Designing a minibinder for a bacterial MaoC-like protein

The target is a bacterial MaoC-like domain-containing protein. Its binding site combines an exposed strand with a neighbouring helix and loops.

Target sequence: MTINYSELTIGDKSPIWKRKTSFMEWNRFAAANDEFYLVHMDDQVAIKAENSEGAFGMGHMRFSYLHNAIRDWLGDEIEVKELLCRYTAINQKDDELSAELIVTEKFVNTDNENMLKLSVDVYRQDRISTTPGTALIKFPN

Starting binder, 90 residues: GTYLYDPETNRLRPVVAARDLSPEQRAEAEAAALELIARFGVKDDVEKVRFLKITLPDADGKRRAYVMIIILTKDNNDIVAYRPLGEPEN

Modelled complex:
Amino acid sequence: MTINYSELTIGDKSPIWKRKTSFMEWNRFAAANDEFYLVHMDDQVAIKAENSEGAFGMGHMRFSYLHNAIRDWLGDEIEVKELLCRYTAINQKDDELSAELIVTEKFVNTDNENMLKLSVDVYRQDRISTTPGTALIKFPN
Amino acid sequence: GTYLYDPETNRLRPVVAARDLSPEQRAEAEAAALELIARFGVKDDVEKVRFLKITLPDADGKRRAYVMIIILTKDNNDIVAYRPLGEPEN
Repeated sequence: MTINYSELTIGDKSPIWKRKTSFMEWNRFAAANDEFYLVHMDDQVAIKAENSEGAFGMGHMRFSYLHNAIRDWLGDEIEVKELLCRYTAINQKDDELSAELIVTEKFVNTDNENMLKLSVDVYRQDRISTTPGTALIKFPN
Repeated sequence: GTYLYDPETNRLRPVVAARDLSPEQRAEAEAAALELIARFGVKDDVEKVRFLKITLPDADGKRRAYVMIIILTKDNNDIVAYRPLGEPEN
């Protein structure tokens, strides 16, 4: 079912969107992004110098979950003008991750385009925020 | 692609070419990265910026292409943004 722009109001929340991460899903994502894959396979740097964003804590996979959740909710006819976030915590392989989206702004811009702004995040099963951010969405006229 | 950030000149200098991006796409990505650095006030904390072309599945299973802008900071709290590439098949 396609969500019409007129049906959305500030405070609306996306449907439940959950994924259990797995080694196979991570490998598929990493292989599709060859340069990114090499960075994540260097776990020794991540373990020694930083949070554990190595092979088990896949920030860019969480980023893709946000995009997929937006599409699952709002359909294929919208344009994502920006998806912007920070990686603030790690997740482990086999964690259950929840992508959560909330309408924070609804407005018509100076080009007379129907716009929606979302607050976005990916939460671990223990409710720790990992990927807080915003999305700016343009609806078709 | 990997770029080093020079806070004195507010410029990005390539170390690894972003060969999968056109010159116009690279210019747009660089401008967006500099805007983000200013917006978050991290000018003195940025070491490098990476530009990645990434393909993600959408709700109908089609794969879409995006440019990801990854701003790597000294405290490892990366700022990540993406925008669609300007072609419809992504």

Every structure and binding outcome here is computed, and nothing has been measured.

At the start, the binder's fifth strand pairs with the target's backbone at Leu83, Cys85 and Tyr87. Each variant makes substitutions in the incumbent, the best binder so far, and is compared with it.

1. What does Arg50→His do at a third-strand position with no steady target contact? Prediction: Binding is about as likely, by the model, and the incumbent stays. The pose shifts, bringing His50 against target Ile47 and binder Ile54 against target Phe36, to no evident benefit.

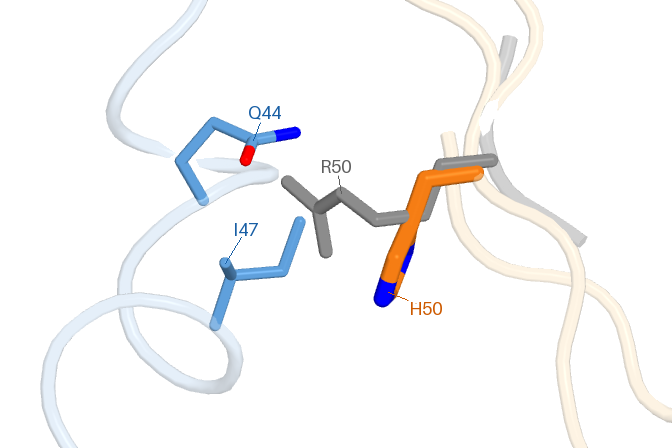
Arg50→His near target Gln44 and Ile47, with the old side chain gray, the new one orange and target residues blue. Dashes in these pictures mark polar contacts in a single prediction; only those that persist from model to model count as bonds in the text.

2. How do Lys53→Gln, Asp60→Lys and Pro84→Ile fare together? Lys53 has no steady partner, Asp60 grazes target Asp76 from a loop, and Pro84 grazes target Val80. Prediction: This variant is less likely to bind and is dropped. Lys60 forms a salt bridge with target Asp76, Ile84 touches the target only lightly, and Gln53 stays free. These contacts do not explain the decline.

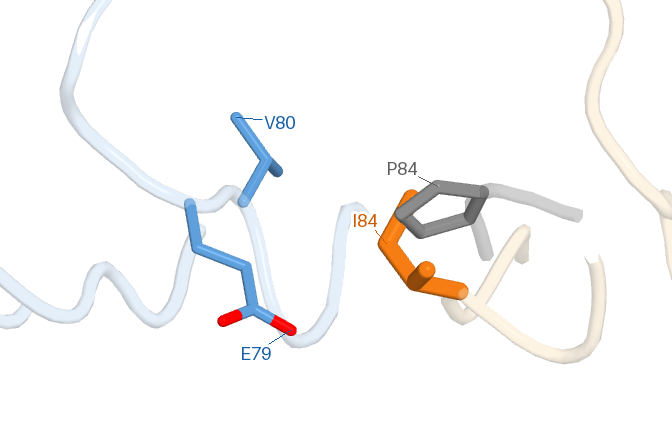
Pro84→Ile beside target Glu79 and Val80.

3. What follows from Asn76→Pro, Val80→Ile and Ala81→Glu? Loop residue Asn76 brushes target Tyr87. On the fifth strand, Val80 rests against target Phe63 and Tyr87, and Ala81 against target Leu84. Prediction: The model finds binding less likely and cannot place the binder reliably. Crowding or added charge may disturb the pairing strand, but no substitution is isolated.

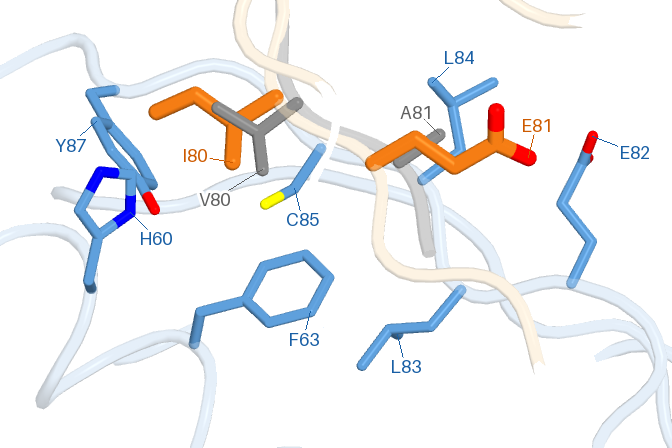
Val80→Ile and Ala81→Glu on the earlier pose, with target Phe63, Leu84 and Tyr87.

4. What about Gly1→Met, Val80→Ile and Tyr82→Val? Gly1 has no steady contact, Val80 meets target Phe63 and Tyr87, and Tyr82 nestles among target Phe63, His67, Val80 and Leu83. Prediction: Binding is less likely, and no dependable pose emerges. Valine may be too short to replace the ring, though Ile80 could also be responsible.

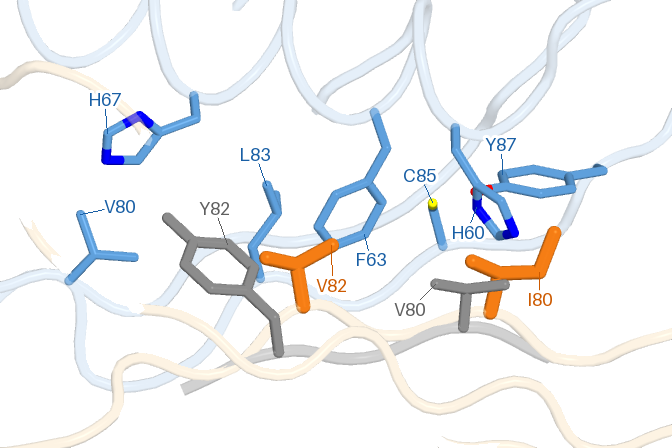
Val80→Ile and Tyr82→Val on the earlier pose, with target Phe63, His67 and Tyr87.

5. How does the binder respond to Leu36→Asn, Arg50→Ala and Tyr82→Ala? Leu36, in the first helix, leans on target Leu84, Arg50 is free, and Tyr82 spans the target's helix and strand. Prediction: It is less likely to bind, by the model. In a different pose, Asn36 meets target Ala32, Ala50 skims target His67, and Ala82 makes a backbone hydrogen bond to target Asn33. Removing hydrophobic bulk plausibly undermines the original arrangement.

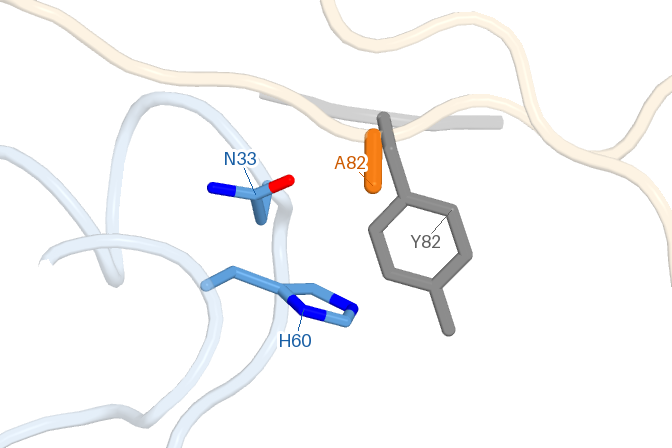
Tyr82→Ala in the new pose, with target Asn33 and His60.

6. What comes of Met68→Arg, Ile70→Val and Val80→Ala? From the fourth strand, Met68 lies against target His60 and Phe63, while Ile70 grazes that histidine. Val80 contacts target Phe63 and Tyr87. Prediction: The modelled chance of binding falls. Ala80 keeps valine's contacts, but Arg68 only brushes target Tyr87 and Val70 disengages. Lost hydrophobic packing may outweigh a new salt bridge between binder Asp58 and target Arg71.

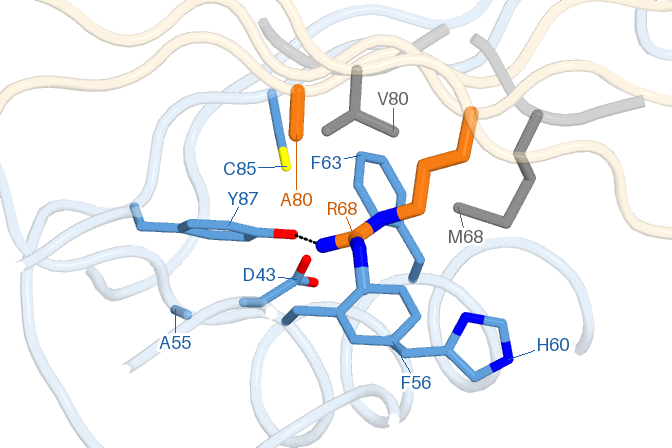
Val80→Ala and Met68→Arg with target His60, Phe63 and Tyr87.

7. What does Asn76→Pro do alone, where asparagine lightly touches target Tyr87? Prediction: It makes binding less likely. Pro76 has no steady contact, and the shifted pose puts binder Glu35 near target Glu82. Repulsion between these acids, or a stiffened loop, could be the cause.

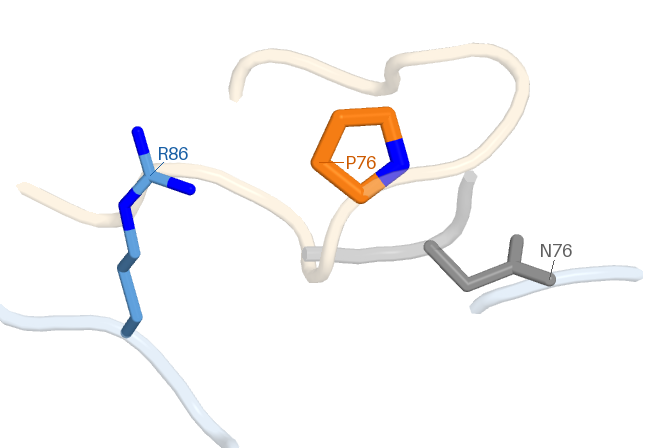
Asn76→Pro with target Arg86.

8. Where do Gly1→Arg, Tyr66→Gln and Tyr82→Leu lead? Only Tyr82 has steady contacts, with target Phe63, His67, Val80 and Leu83. Prediction: The likelihood of binding is about the same, so the incumbent remains. Leu82 keeps target Phe63 and the backbone bond to target Leu83, while Gln66 grazes target Val80. A sizeable hydrophobic side chain seems adequate at binder position 82, even without a ring.

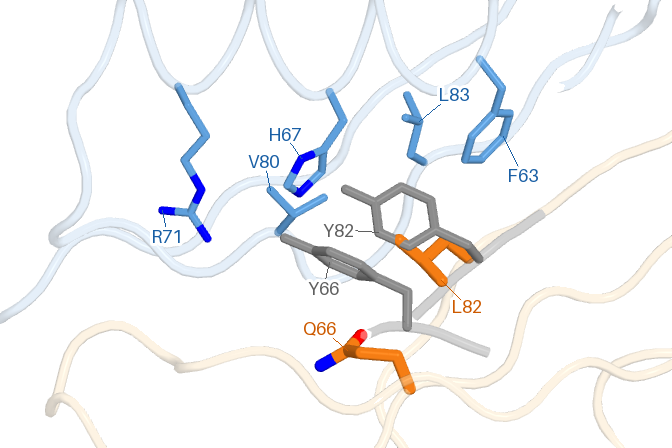
Tyr82→Leu and Tyr66→Gln with target Phe63, His67 and Val80.

9. Does Ala59→His matter, in a loop that skims target Asp76? Prediction: The variant is about as likely to bind and is not kept. His59 brushes target Glu77, and binder Met68 slips off target His60. This loop position appears peripheral.

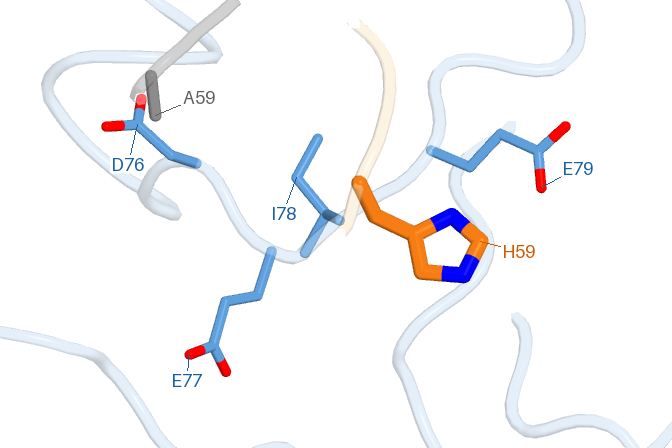
Ala59→His near target Asp76 and Glu77.

10. What happens with Thr73→Tyr, Asn76→His and Asp78→Glu? Thr73 grazes target Arg86, Asn76 grazes target Tyr87, and Asp78 bonds to that tyrosine backbone to backbone. Prediction: The model sees little change, and the starting design remains the incumbent. Tyr73 and His76 lack steady contacts, and Glu78 only brushes target Arg86. Binder Leu36 leaves target Leu84, and binder Asn77 loses its hydrogen bond to target Arg86. Why these losses cost so little is unclear.

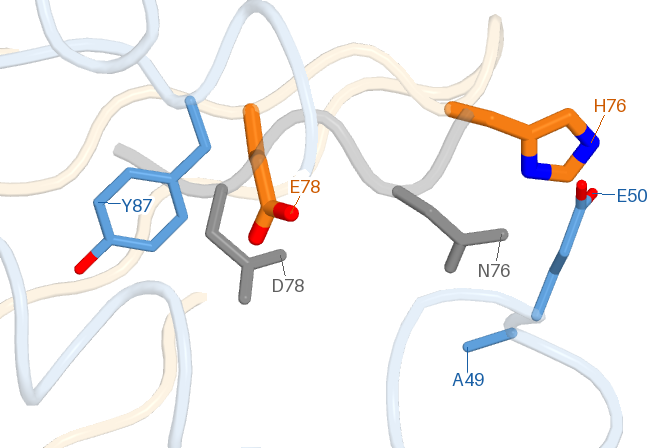
Asp78→Glu and Asn76→His with target Ala49, Glu50 and Tyr87.

11. How do Ile54→Val, Leu56→Arg and Ala81→Ile fare? On the third strand, Ile54 is free and Leu56 skims target His67, while Ala81 sits against target Leu84. Prediction: This variant is far more likely to bind, by the model, and becomes the incumbent with all three substitutions. Ile81 reaches target Glu82 as well as Leu84, although binder Arg39 loses its salt bridge to that glutamate. Val54 and Arg56 add no contacts. Isoleucine suits strands and covers more surface, making it a plausible contributor, but its effect is not isolated.

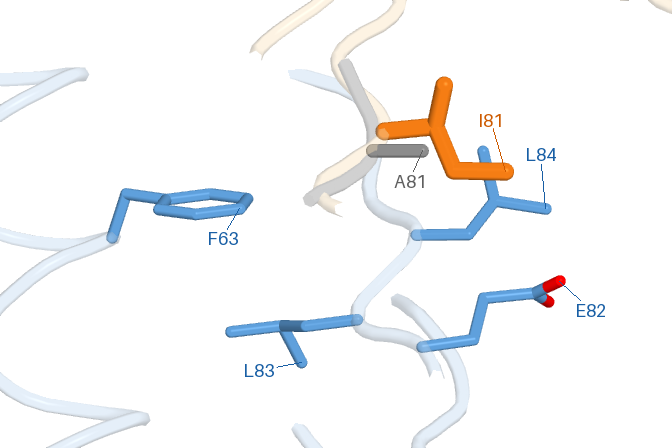
Ala81→Ile with target Glu82 and Leu84.

12. What does Val80→Met do? Valine fits against target Phe63 and Tyr87 and pairs with the backbone of target Cys85. Prediction: Binding becomes less likely. The binder docks differently, with Met80 against target Phe29, Met61, Ser64 and Tyr65. The longer side chain probably fits the original space poorly.

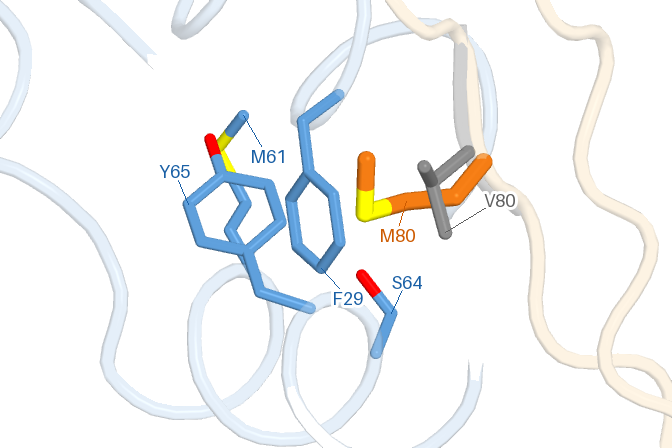
Val80→Met in the new pose, with target Phe29, Met61, Ser64 and Tyr65.

13. And Val80→Trp, replacing the same valine beside target Phe63 and Tyr87? Prediction: By the model, this variant is far less likely to bind. Again the pose is different, with Trp80 lying against target Phe29 and Met61 and hydrogen bonding to target Ser64. The steeper decline with a larger residue suggests a size limit.

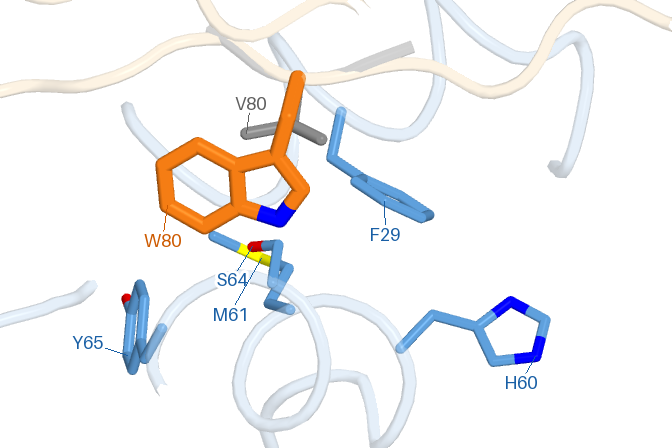
Val80→Trp in the new pose, with target Phe29, Met61 and Ser64.

14. What results from Phe40→Asp, Glu47→Asp and Arg56→His? Phe40 covers target Leu84 from the first helix, Glu47 is free, and Arg56 grazes target His67. Prediction: Binding is far less likely. Asp40 merely brushes target Arg86, His56 skims target Arg71, and Asp47 stays free. Trading an aromatic ring for a charge beside leucine is a likely cause, though the other substitutions may contribute.

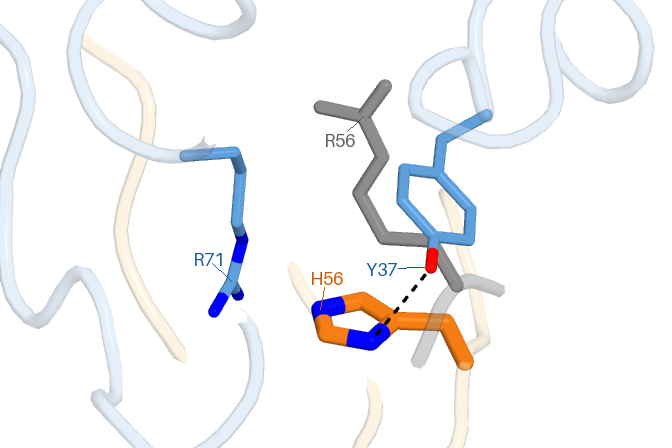
Arg56→His with target Tyr37 and Arg71.

15. How does Arg64→Tyr fare, where the fourth-strand arginine forms a salt bridge with target Glu79? Prediction: The model makes this variant far less likely to bind. Tyr64 finds no steady partner, and binder Pro84 parts from target Lys81. Neutral tyrosine cannot replace the charge pairing, which may help orient the incumbent.

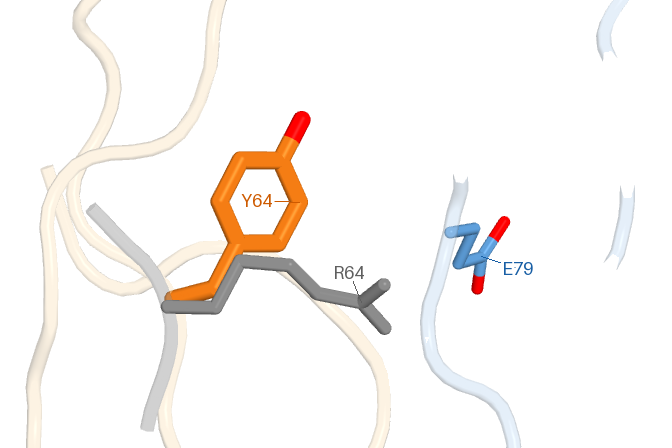
Arg64→Tyr with target Glu79.

16. What does Tyr82→Phe do, where the incumbent's tyrosine rests against target Phe63 and His67 and pairs with target Leu83? Prediction: The variant is more likely to bind and becomes the incumbent. Phe82 keeps those contacts and adds target Val80, although binder Pro84 leaves target Lys81. Without the hydroxyl, the ring may settle better into this largely nonpolar patch.

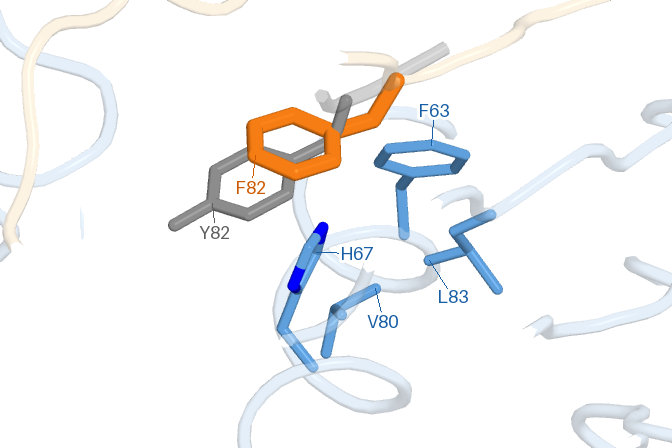
Tyr82→Phe with target Phe63, His67, Val80 and Leu83.

The best design overall carries Ile54→Val, Leu56→Arg, Ala81→Ile and Tyr82→Phe. By the model, it is far more likely to bind than the starting design, and its interface is confidently predicted.

Final sequence: GTYLYDPETNRLRPVVAARDLSPEQRAEAEAAALELIARFGVKDDVEKVRFLKVTRPDADGKRRAYVMIIILTKDNNDIVIFRPLGEPEN

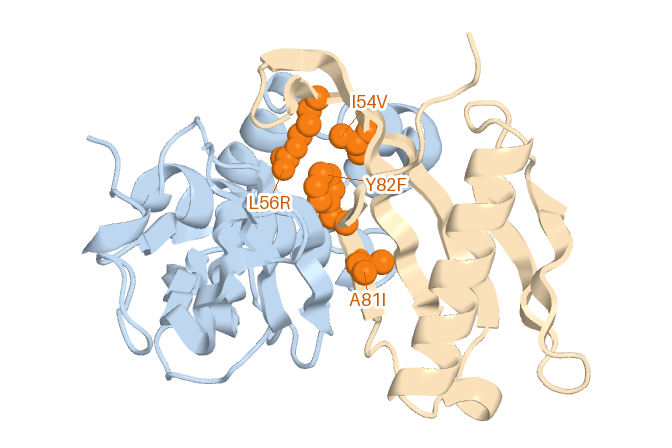
The final complex, with the target pale blue, the binder pale orange and the substituted side chains as orange spheres.

The predictions favor a binder strand that pairs with the target's backbone and carries well-sized hydrophobic side chains. Binder position 80 prefers compact valine against target Phe63 and Tyr87. Isoleucine at 81 spans target Glu82 and Leu84, though it is tested only alongside other substitutions. At 82, phenylalanine is favored over tyrosine against target Phe63, His67 and Val80.

Around this strand, binder Leu36 and Phe40 cover target Leu84, while binder Met68 and Ile70 meet target His60 and nearby aromatic rings. In the final model, binder Arg56 forms a salt bridge with target Glu35 and a hydrogen bond with target His67. The predictions also favor keeping binder Arg64, although its salt bridge is not among the final contacts. They disfavor bulky residues at binder position 80 and proline at 76. Less certainly, since the evidence comes from combined substitutions, they disfavor small residues at 82 and charges at 40, 68 or 81.